Researcher: The target is a DUF3144 domain-containing protein: MNFRQISDQFNDSSLGTDAFKALYRSAIDLMKADADNASLYFVIGTAARAFVMRYEDQGLSSEFVDEAKATMRRMNEKILSALACEPAGRLRLLSEVAMDYEWNVTAF

The starting antibody Fv, numbered sequentially along its heavy (H:) and light (L:) chains, is: VH: EVQLVQSGAEVKKPGESLKISCKGSGYSFTNFKIGWVRQMPGKGLEWMGIINPARSLTRYSPSFQGQVTISADKSITTAYLQWSSLKASDTAMYYCARTIGPLNFILGYWGQGTLVTVSS VL: DIVMTQTPLSSPVTLGQPASISCRSSQSLVDLNGQDQLSWLQQRPGQPPRLLINKASKRASGVPDRFSGSGAGTDFTLKISRVEAEDVGVYYCMQTYDQPTTFGGGTKVEIK

The predicted pose of the binder on its target:
């Protein structure tokens, strides 16, 4: 499964925290399968794992979950853009994804 | 009750420095973002930038990048807007505003404003 | 930057009559969740802005139900079903789809 398919599954999921679990597990699998891009998968996997660890089995509002999914979708789009670049162009987009994670660290 | 209380009106001369404040209360300061908005006399609203005080991360409107500094001191739940050298064109009302949620950028809780007058 | 265009610039209204304010964005404000990242602010004379509506149609806490928001994509409308004296002020649309956050030019609602 490539990252576009994983991103599409996350975007289409109606699941709450289970969608984040699936994204985390898939990111780990991609780190192993595509080691040259492991840093991109590590950032998104870490964000997904942090959300699961903090909020699993919590009664979250649908509004908050929707905002969290929108945040992850935005980072996923940047990862897809980075994967489409030549390797030299990926560092800037990786840095942008890492900063998007840091902007949301207190919520994860 | 969420409150943002801003520092008082300022009368300054061109070339002087200024730091105005926005003290948040009634919420967990580091869980929400604080934006700054300029309103020139008789004009509309202009977004200047935003800070996530948890990590002191800032983003600026291109129009204000390098013109002002946004900062925060989380120990006193206060955000700041700062000029190193004021211009007459900086005469305006300045608002701070908090986001309505931790993961959005919607400015929903507003300070009372700080009037800055810069004249010779 | 996303350009927000409001019409009309001024809306004189008889007390108890409706007012309608239009906002158009230079690009779609629909996020990846299908939510329109469009808000409406009210600024009464001498006061700070106040959030009325977020996500195109969701009233903020404490906002009377005579205020309603509608529209999607690039075209949005704020309606006041029966204008009251306290509704005098300037209304702004605000997009939070992309940074920098941008505002419409404002619409002045006044009693004629």
């Amino acid at each position: 499964m490539n990252f576009r398919q994983i991103s599409d599954q996350f975007n289409d999921s109606s699941l709450g925290t289970d969608a984040f679990k699936a994204l985390y597990r898939s990111a780990i699998d991609l780190m192993k399968a595509d080691a040259d891009n492991a840093s991109l998968y590590f950032v998104i996997g870490t964000a997904a794992r942090a959300f699961v660890m903090r909020y699993e089995d919590q009664g979250l509002s649908s509004e908050f979950v929707d905002e969290a999914k929108a945040t992850m979708r935005r980072m996923n789009e940047k990862i897809l853009s980075a994967l489409a670049c030549e390797p030299a162009g990926r560092l800037r987009l990786l840095s942008e994804v890492a900063m998007d994670y840091e902007w949301n660290v207190t919520a994860f | 009750e969420v409150q943002l209380v801003q520092s008082g009106a300022e009368v300054k001369k061109p070339g002087e420095s200024l730091k105005i404040s926005c003290k948040g209360s009634g919420y967990s300061f580091t869980n929400f973002k604080i934006g700054w908005v300029r309103q020139m006399p008789g004009k509309g609203l202009e977004w200047m930038g935003i800070i996530n005080p948890a990590r002191s991360l800032t983003r600026y409107s291109p129009s204000f990048q390098g013109q002002v500094t946004i900062s925060a001191d989380k120990s006193i739940t206060t955000a700041y807007l700062q000029w190193s050298s004021l211009k007459a064109s900086d005469t305006a009302m300045y608002y701070c505003a908090r986001t309505i949620g931790p993961l959005n950028f919607i400015l929903g809780y507003w300070g009372q404003g700080t009037l800055v007058t810069v004249s010779s | 930057d996303i350009v927000m265009t409001q019409t009309p610039l001024s809306s004189p209204v008889t007390l108890g009559q409706p007012a309608s304010i239009s906002c158009r964005s230079s690009q779609s404000l629909v996020d990846l969740n299908g939510q329109d990242q469009l808000s409406w602010l009210q600024q009464r004379p001498g006061q700070p802005p106040r959030l009325l509506i977020n996500k195109a149609s969701k009233r903020a806490s404490g906002v009377p139900d005579r205020f309603s928001g509608s529209g999607a994509g690039t075209d949005f409308t704020l309606k006041i079903s029966r204008v009251e004296a306290e509704d005098v002020g300037v209304y702004y649309c605000m997009q939070t789809y992309d940074q920098p956050t941008t505002f419409g030019g404002g619409t002045k609602v006044e009693i004629k």

Modeller: All the structures and binding effects here are predicted, and none is measured.

Researcher: What is the expected binding outcome of H:K33F + H:L103Q?

Modeller: Probably diminished binding, so the starting design stays. H:Lys33 in CDR-H1 rests against target Trp103, while H:Leu103 in CDR-H3 sits among target Phe64, Glu67, Ala68, Asn104 and Ala107. Polar glutamine may suit that partly hydrophobic patch poorly, but the variant cannot be placed reliably, and either mutation could be responsible.

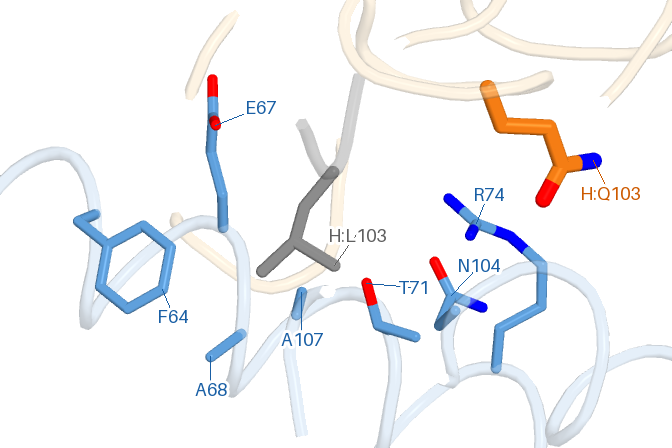
H:L103Q overlaid on the earlier pose near target Phe64, Glu67 and Ala68, with the old side chain gray, the new one orange and target residues blue. Dashes in these pictures mark polar contacts in a single prediction; some don't hold up in repeat predictions, and the text doesn't count them.

Researcher: Does L:D31N + L:Q35N give better affinity than the running best has?

Modeller: Yes, better predicted affinity, and both CDR-L1 mutations carry forward. Neither original residue holds a steady target contact. Now L:Asn31 grazes target Ala70, L:Asn35 remains unengaged, and L:Lys55 loses its salt bridge to target Glu67. These contacts do not explain the gain, though removing a negative charge might help near an acidic helix.

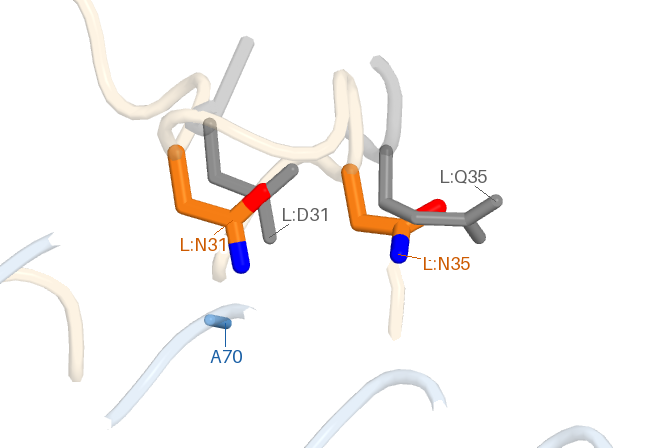
L:D31N + L:Q35N with target Ala70.

Researcher: Characterise the binding outcome of H:L103F + L:N33S.

Modeller: Impaired binding is predicted, and the pair is dropped. H:Leu103 nestles against the target's Phe64 patch, including Phe108. L:Asn33 in CDR-L1 touches target Ala70 and hydrogen-bonds to Arg73 and the Asp66 backbone. Phenylalanine may be too bulky or serine too short, but there is no trustworthy pose to check.

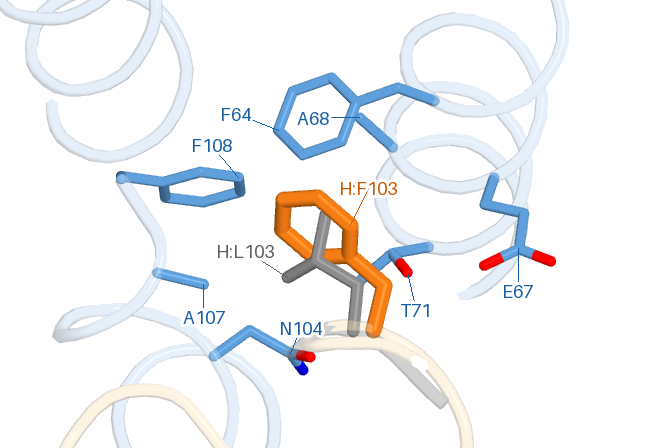
H:L103F with target Phe64, Ala68 and Phe108.

Researcher: Explain what H:N52K + L:L32P does to binding.

Modeller: It enhances predicted binding and becomes the running best. In CDR-H2, H:Lys52 keeps asparagine's packing and backbone hydrogen bond with target Trp103, adding bonds to Thr106 and the Glu102 backbone. In CDR-L1, L:Pro32 lies against target Arg73 and Arg74 instead of Arg73 and Glu77, giving up leucine's backbone bond to Arg73.

Elsewhere, H:Lys33 gains a hydrogen bond to target Asn104, as does the L:Tyr97 backbone to target Arg74, while H:Arg59 loses a salt bridge to target Asp100. Lysine's reach plausibly helps, but this trial cannot divide the credit.

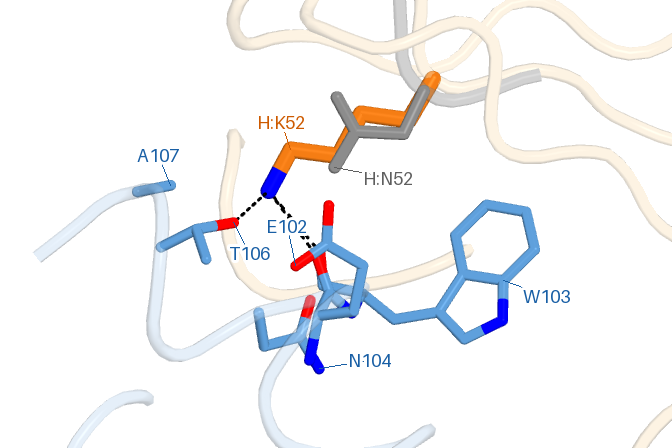
H:N52K with target Glu102, Trp103 and Thr106.

Researcher: What is the expected outcome of H:N104F + L:N33D?

Modeller: Probably greatly diminished binding, so neither is kept. In CDR-H3, H:Phe104 still touches target Glu67 but lacks asparagine's hydrogen bond. L:Asp33 retains only target Ala70, losing the bonds to Asp66 and Arg73. L:Lys55 regains target Glu67, but H:Lys33 and H:Leu103 lose target Asn104. The missing hydrogen bonds are a likely cost.

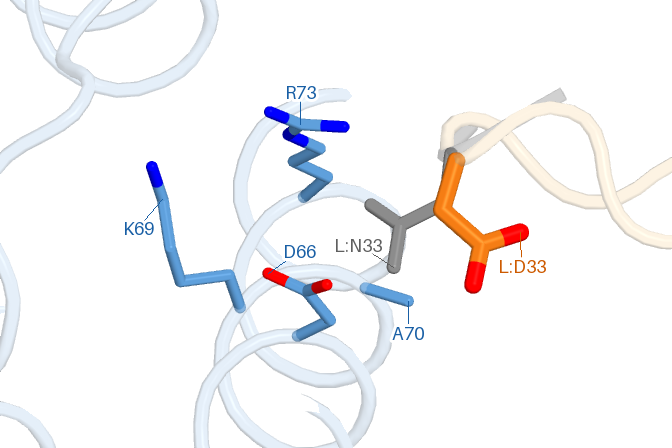
L:N33D with target Asp66, Ala70 and Arg73.

Researcher: Does H:T58H + L:K55H give better affinity than the running best?

Modeller: No, poorer computed affinity, and both are set aside. Either residue at H:58 in CDR-H2 only brushes target Trp103. In CDR-L2, histidine loses the salt bridge from L:Lys55 to target Glu63, probably because it is shorter and mostly neutral. The L:Tyr97 bond to target Arg74 also disappears.

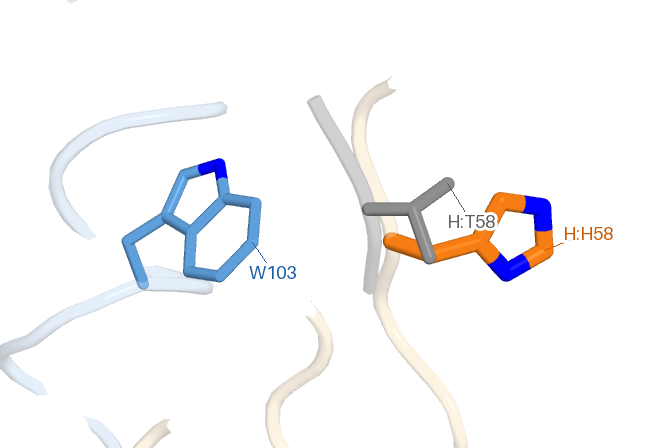
H:T58H with target Trp103.

Researcher: Characterise the binding outcome of H:K52V + H:L103K.

Modeller: Severely impaired binding is predicted, so the running best stands. No dependable pose emerges. Chemically, valine cannot make side-chain hydrogen bonds as H:Lys52 can, and lysine at H:103 would bring a charge to target Phe64 and Phe108, which may be costly.

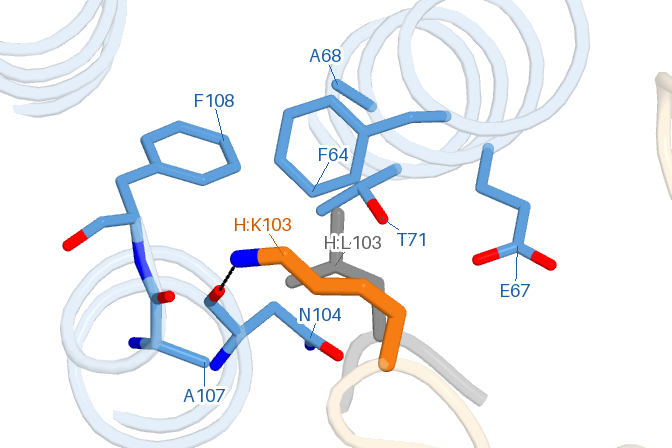
H:L103K with target Phe64, Glu67 and Phe108.

Researcher: Explain what H:L57I + L:P32L does to binding.

Modeller: It strongly impairs modelled binding and is dropped. H:Ile57 in CDR-H2 keeps target Glu102 and Trp103 and adds Met99. The restored L:Leu32 keeps target Arg73 but trades Arg74 for Glu77. H:Leu103 loses target Ala107, and L:Tyr97 its bond to target Arg74. Changed branching or loss of proline's rigidity could disturb the fit.

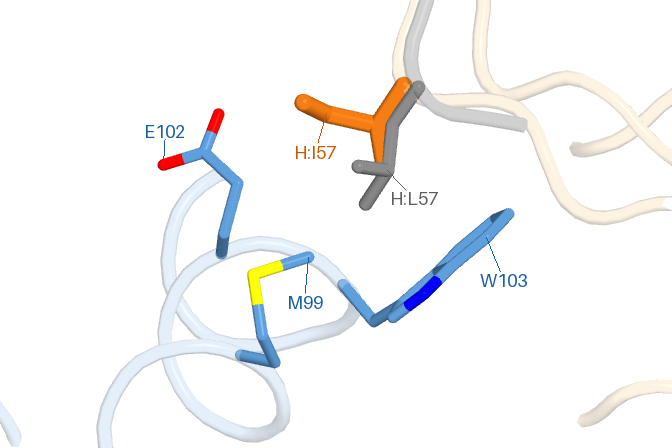
H:L57I with target Met99, Glu102 and Trp103.

Researcher: What is the expected outcome of H:K52V alone?

Modeller: Probably diminished binding, so lysine stays. Valine still leans on target Trp103 but loses the hydrogen bonds to Glu102, Trp103 and Thr106. H:Lys33 and H:Leu103 also lose target Asn104. New contacts from H:Arg55, L:Pro32 and L:Asn33 apparently fail to compensate, suggesting that H:52 needs polar reach as well as packing.

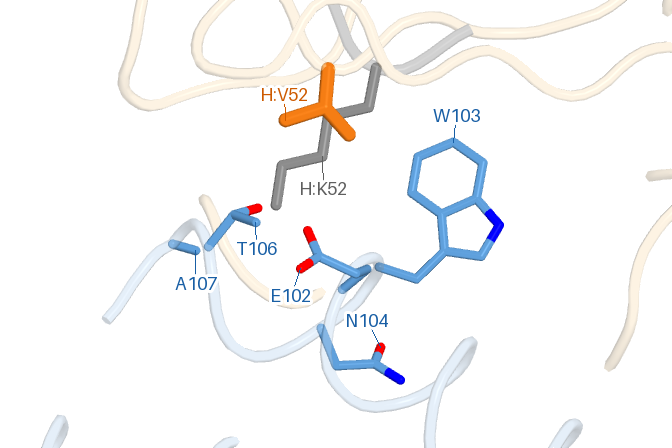
H:K52V with target Glu102, Trp103 and Thr106.

Researcher: Does H:T58S + H:N104D give better affinity than the running best?

Modeller: No, much poorer predicted affinity, and neither carries forward. H:Ser58 skims target Trp103 as threonine does. H:Asp104 loses asparagine's hydrogen bond and packing with target Glu67, plausibly through charge repulsion. L:Asn33 and L:Asn35 bond to that glutamate instead, while H:Lys33 and H:Leu103 lose target Asn104.

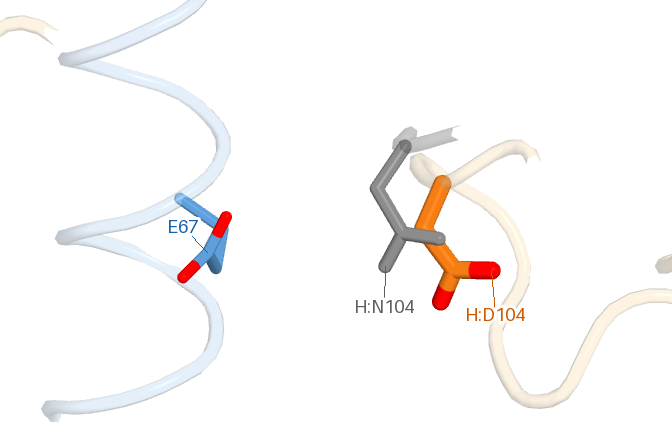
H:N104D with target Glu67.

Researcher: Characterise the binding outcome of H:F105N.

Modeller: Impaired binding is expected, so phenylalanine remains. H:Phe105 in CDR-H3 presses against target Trp103, which asparagine hardly reaches. H:Leu57 also loses that tryptophan, and the bonds from H:Lys33 to target Asn104 and H:Lys52 to target Glu102 vanish. Despite new hydrogen bonds elsewhere, the tryptophan seems to prefer a large nonpolar neighbor here.

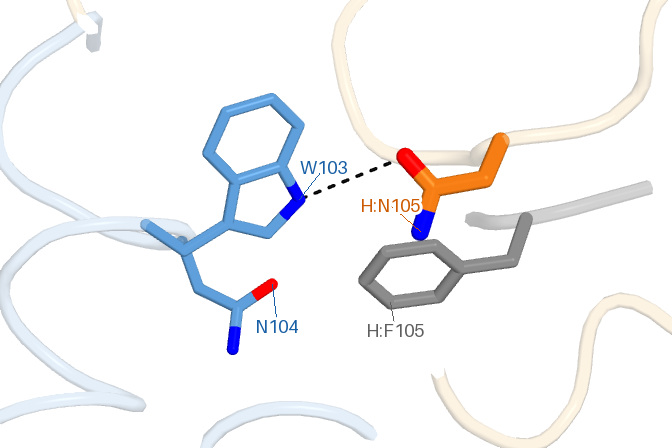
H:F105N with target Trp103 and Asn104.

Researcher: Explain what H:R59Y + H:L103M does to binding.

Modeller: It impairs predicted binding and is not kept. H:Tyr59 in CDR-H2 meets target Trp103 as arginine does, and H:Met103 keeps leucine's partners except target Ala107. H:Leu57 gains target Met99 and L:Lys55 bridges to target Glu67, but H:Asn104 loses its bond to that glutamate. A less exact CDR-H3 fit is possible, though neither mutation is isolated.

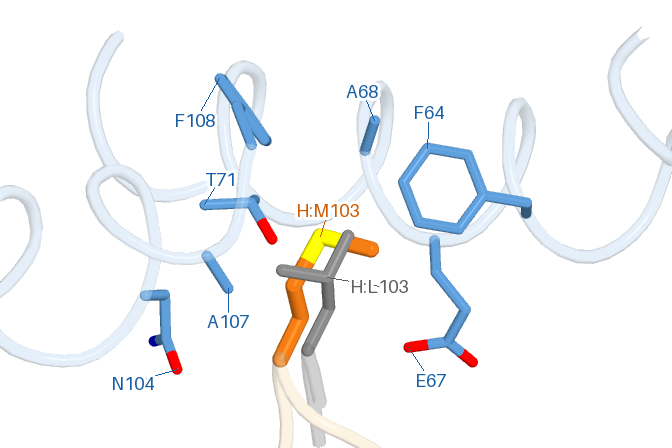
H:L103M with target Phe64, Glu67 and Ala107.

Researcher: What is the expected outcome of H:K33I + H:L57I?

Modeller: Probably much diminished binding, leaving the running best in place. Both original residues flank target Trp103, with H:Lys33 also bonding to target Asn104 and H:Leu57 touching target Glu102. Isoleucine's side chain cannot hydrogen-bond, but the variant's placement is too uncertain to establish a cause.

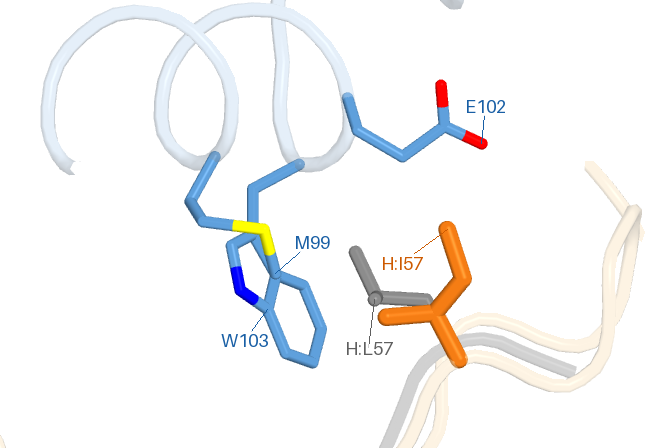
H:L57I overlaid on the earlier pose, with target Met99, Glu102 and Trp103.

Researcher: Does L:Y97Q give better affinity than the running best?

Modeller: Yes, better predicted affinity, making this the running best. L:Tyr97 in CDR-L3 hydrogen-bonds through its backbone to target Arg74, whereas glutamine makes only glancing contact with it. The gain belongs to this mutation, but the contacts do not account for it.

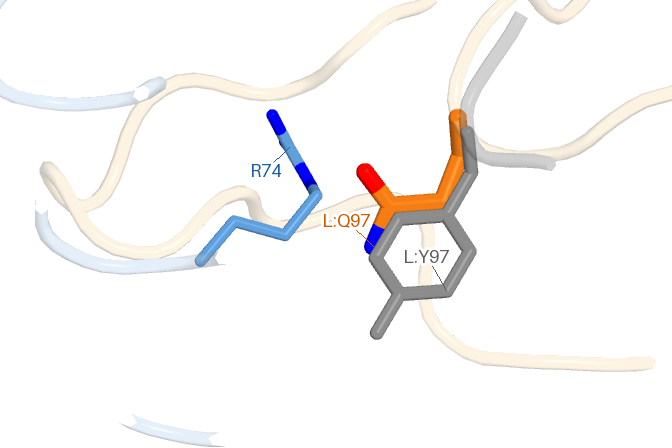
L:Y97Q with target Arg74.

Researcher: Characterise the binding outcome of H:K52L + L:N33Y.

Modeller: Greatly impaired binding is predicted, and both are dropped. H:Leu52 keeps only the packing against target Trp103. L:Tyr33 lies against target Lys69 and Ala70 without asparagine's bonds to Asp66 and Arg73. H:Asn31 and H:Arg55 gain contacts, while H:Lys33, H:Pro102 and L:Pro32 lose some. Trading hydrogen bonds for packing appears unfavorable in this pair.

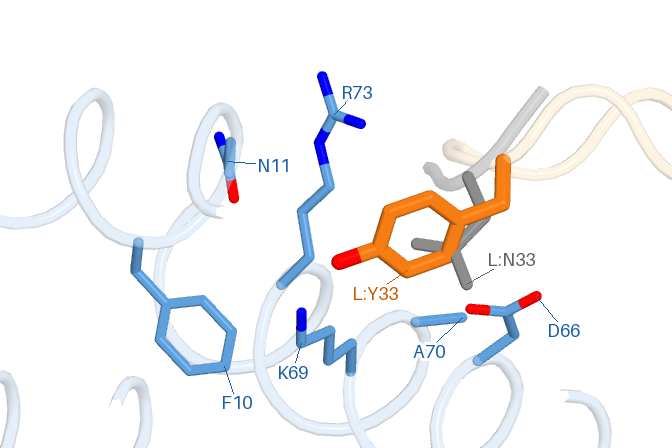
L:N33Y with target Asp66, Lys69, Ala70 and Arg73.

Researcher: Explain what H:K52N + L:A60F does to binding.

Modeller: It sharply impairs computed binding, so neither is adopted. H:Asn52 retains the contacts with target Trp103 but loses Glu102 and Thr106. H:Ala54 picks up that threonine, while H:Lys33 loses target Asn104. Neither residue at L:60 in CDR-L2 steadily engages the target. Shorter reach at H:52 is a plausible cause, though phenylalanine could act indirectly.

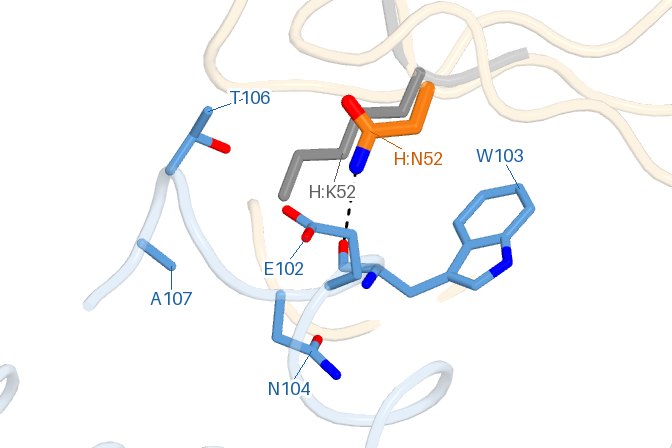
H:K52N with target Glu102, Trp103 and Thr106.

Researcher: Which design ranks best overall?

Modeller: The one carrying H:N52K + L:D31N + L:L32P + L:Q35N + L:Y97Q. Its predicted binding is far better than the start's, with moderate confidence in the modelled interface.

Its sequence is: VH: EVQLVQSGAEVKKPGESLKISCKGSGYSFTNFKIGWVRQMPGKGLEWMGIIKPARSLTRYSPSFQGQVTISADKSITTAYLQWSSLKASDTAMYYCARTIGPLNFILGYWGQGTLVTVSS VL: DIVMTQTPLSSPVTLGQPASISCRSSQSLVNPNGNDQLSWLQQRPGQPPRLLINKASKRASGVPDRFSGSGAGTDFTLKISRVEAEDVGVYYCMQTQDQPTTFGGGTKVEIK

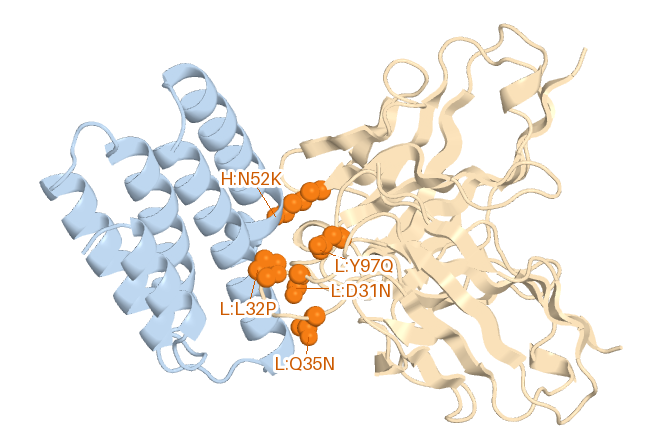
The final complex, with the target pale blue, the binder pale orange and side chains that differ from the start as orange spheres.

Researcher: What does this target want from a binder?

Modeller: The predictions favor surrounding target Trp103 with H:Lys33, H:Ile50, H:Lys52, H:Leu57, H:Arg59 and H:Phe105. Single mutations support a long hydrogen-bond donor at H:52 and a large nonpolar side chain at H:105, as well as glutamine over tyrosine at L:97.

Evidence elsewhere comes from paired mutations and is less certain. The target's Phe64 patch, met by H:Pro102 and H:Leu103, seems to favor leucine at H:103. Neutral amides suit H:104, facing target Glu67, and L:33, facing target Asp66 and Arg73, with proline alongside at L:32. Positive side chains complete the modelled interface: H:Arg55 pairs with target Glu102, and L:Lys55 and L:Lys58 with target Glu63.

The predictions argue against acidic or aromatic replacements at H:104 and L:33, polar or bulkier ones at H:103, and giving up the lysines at H:33, H:52 and L:55.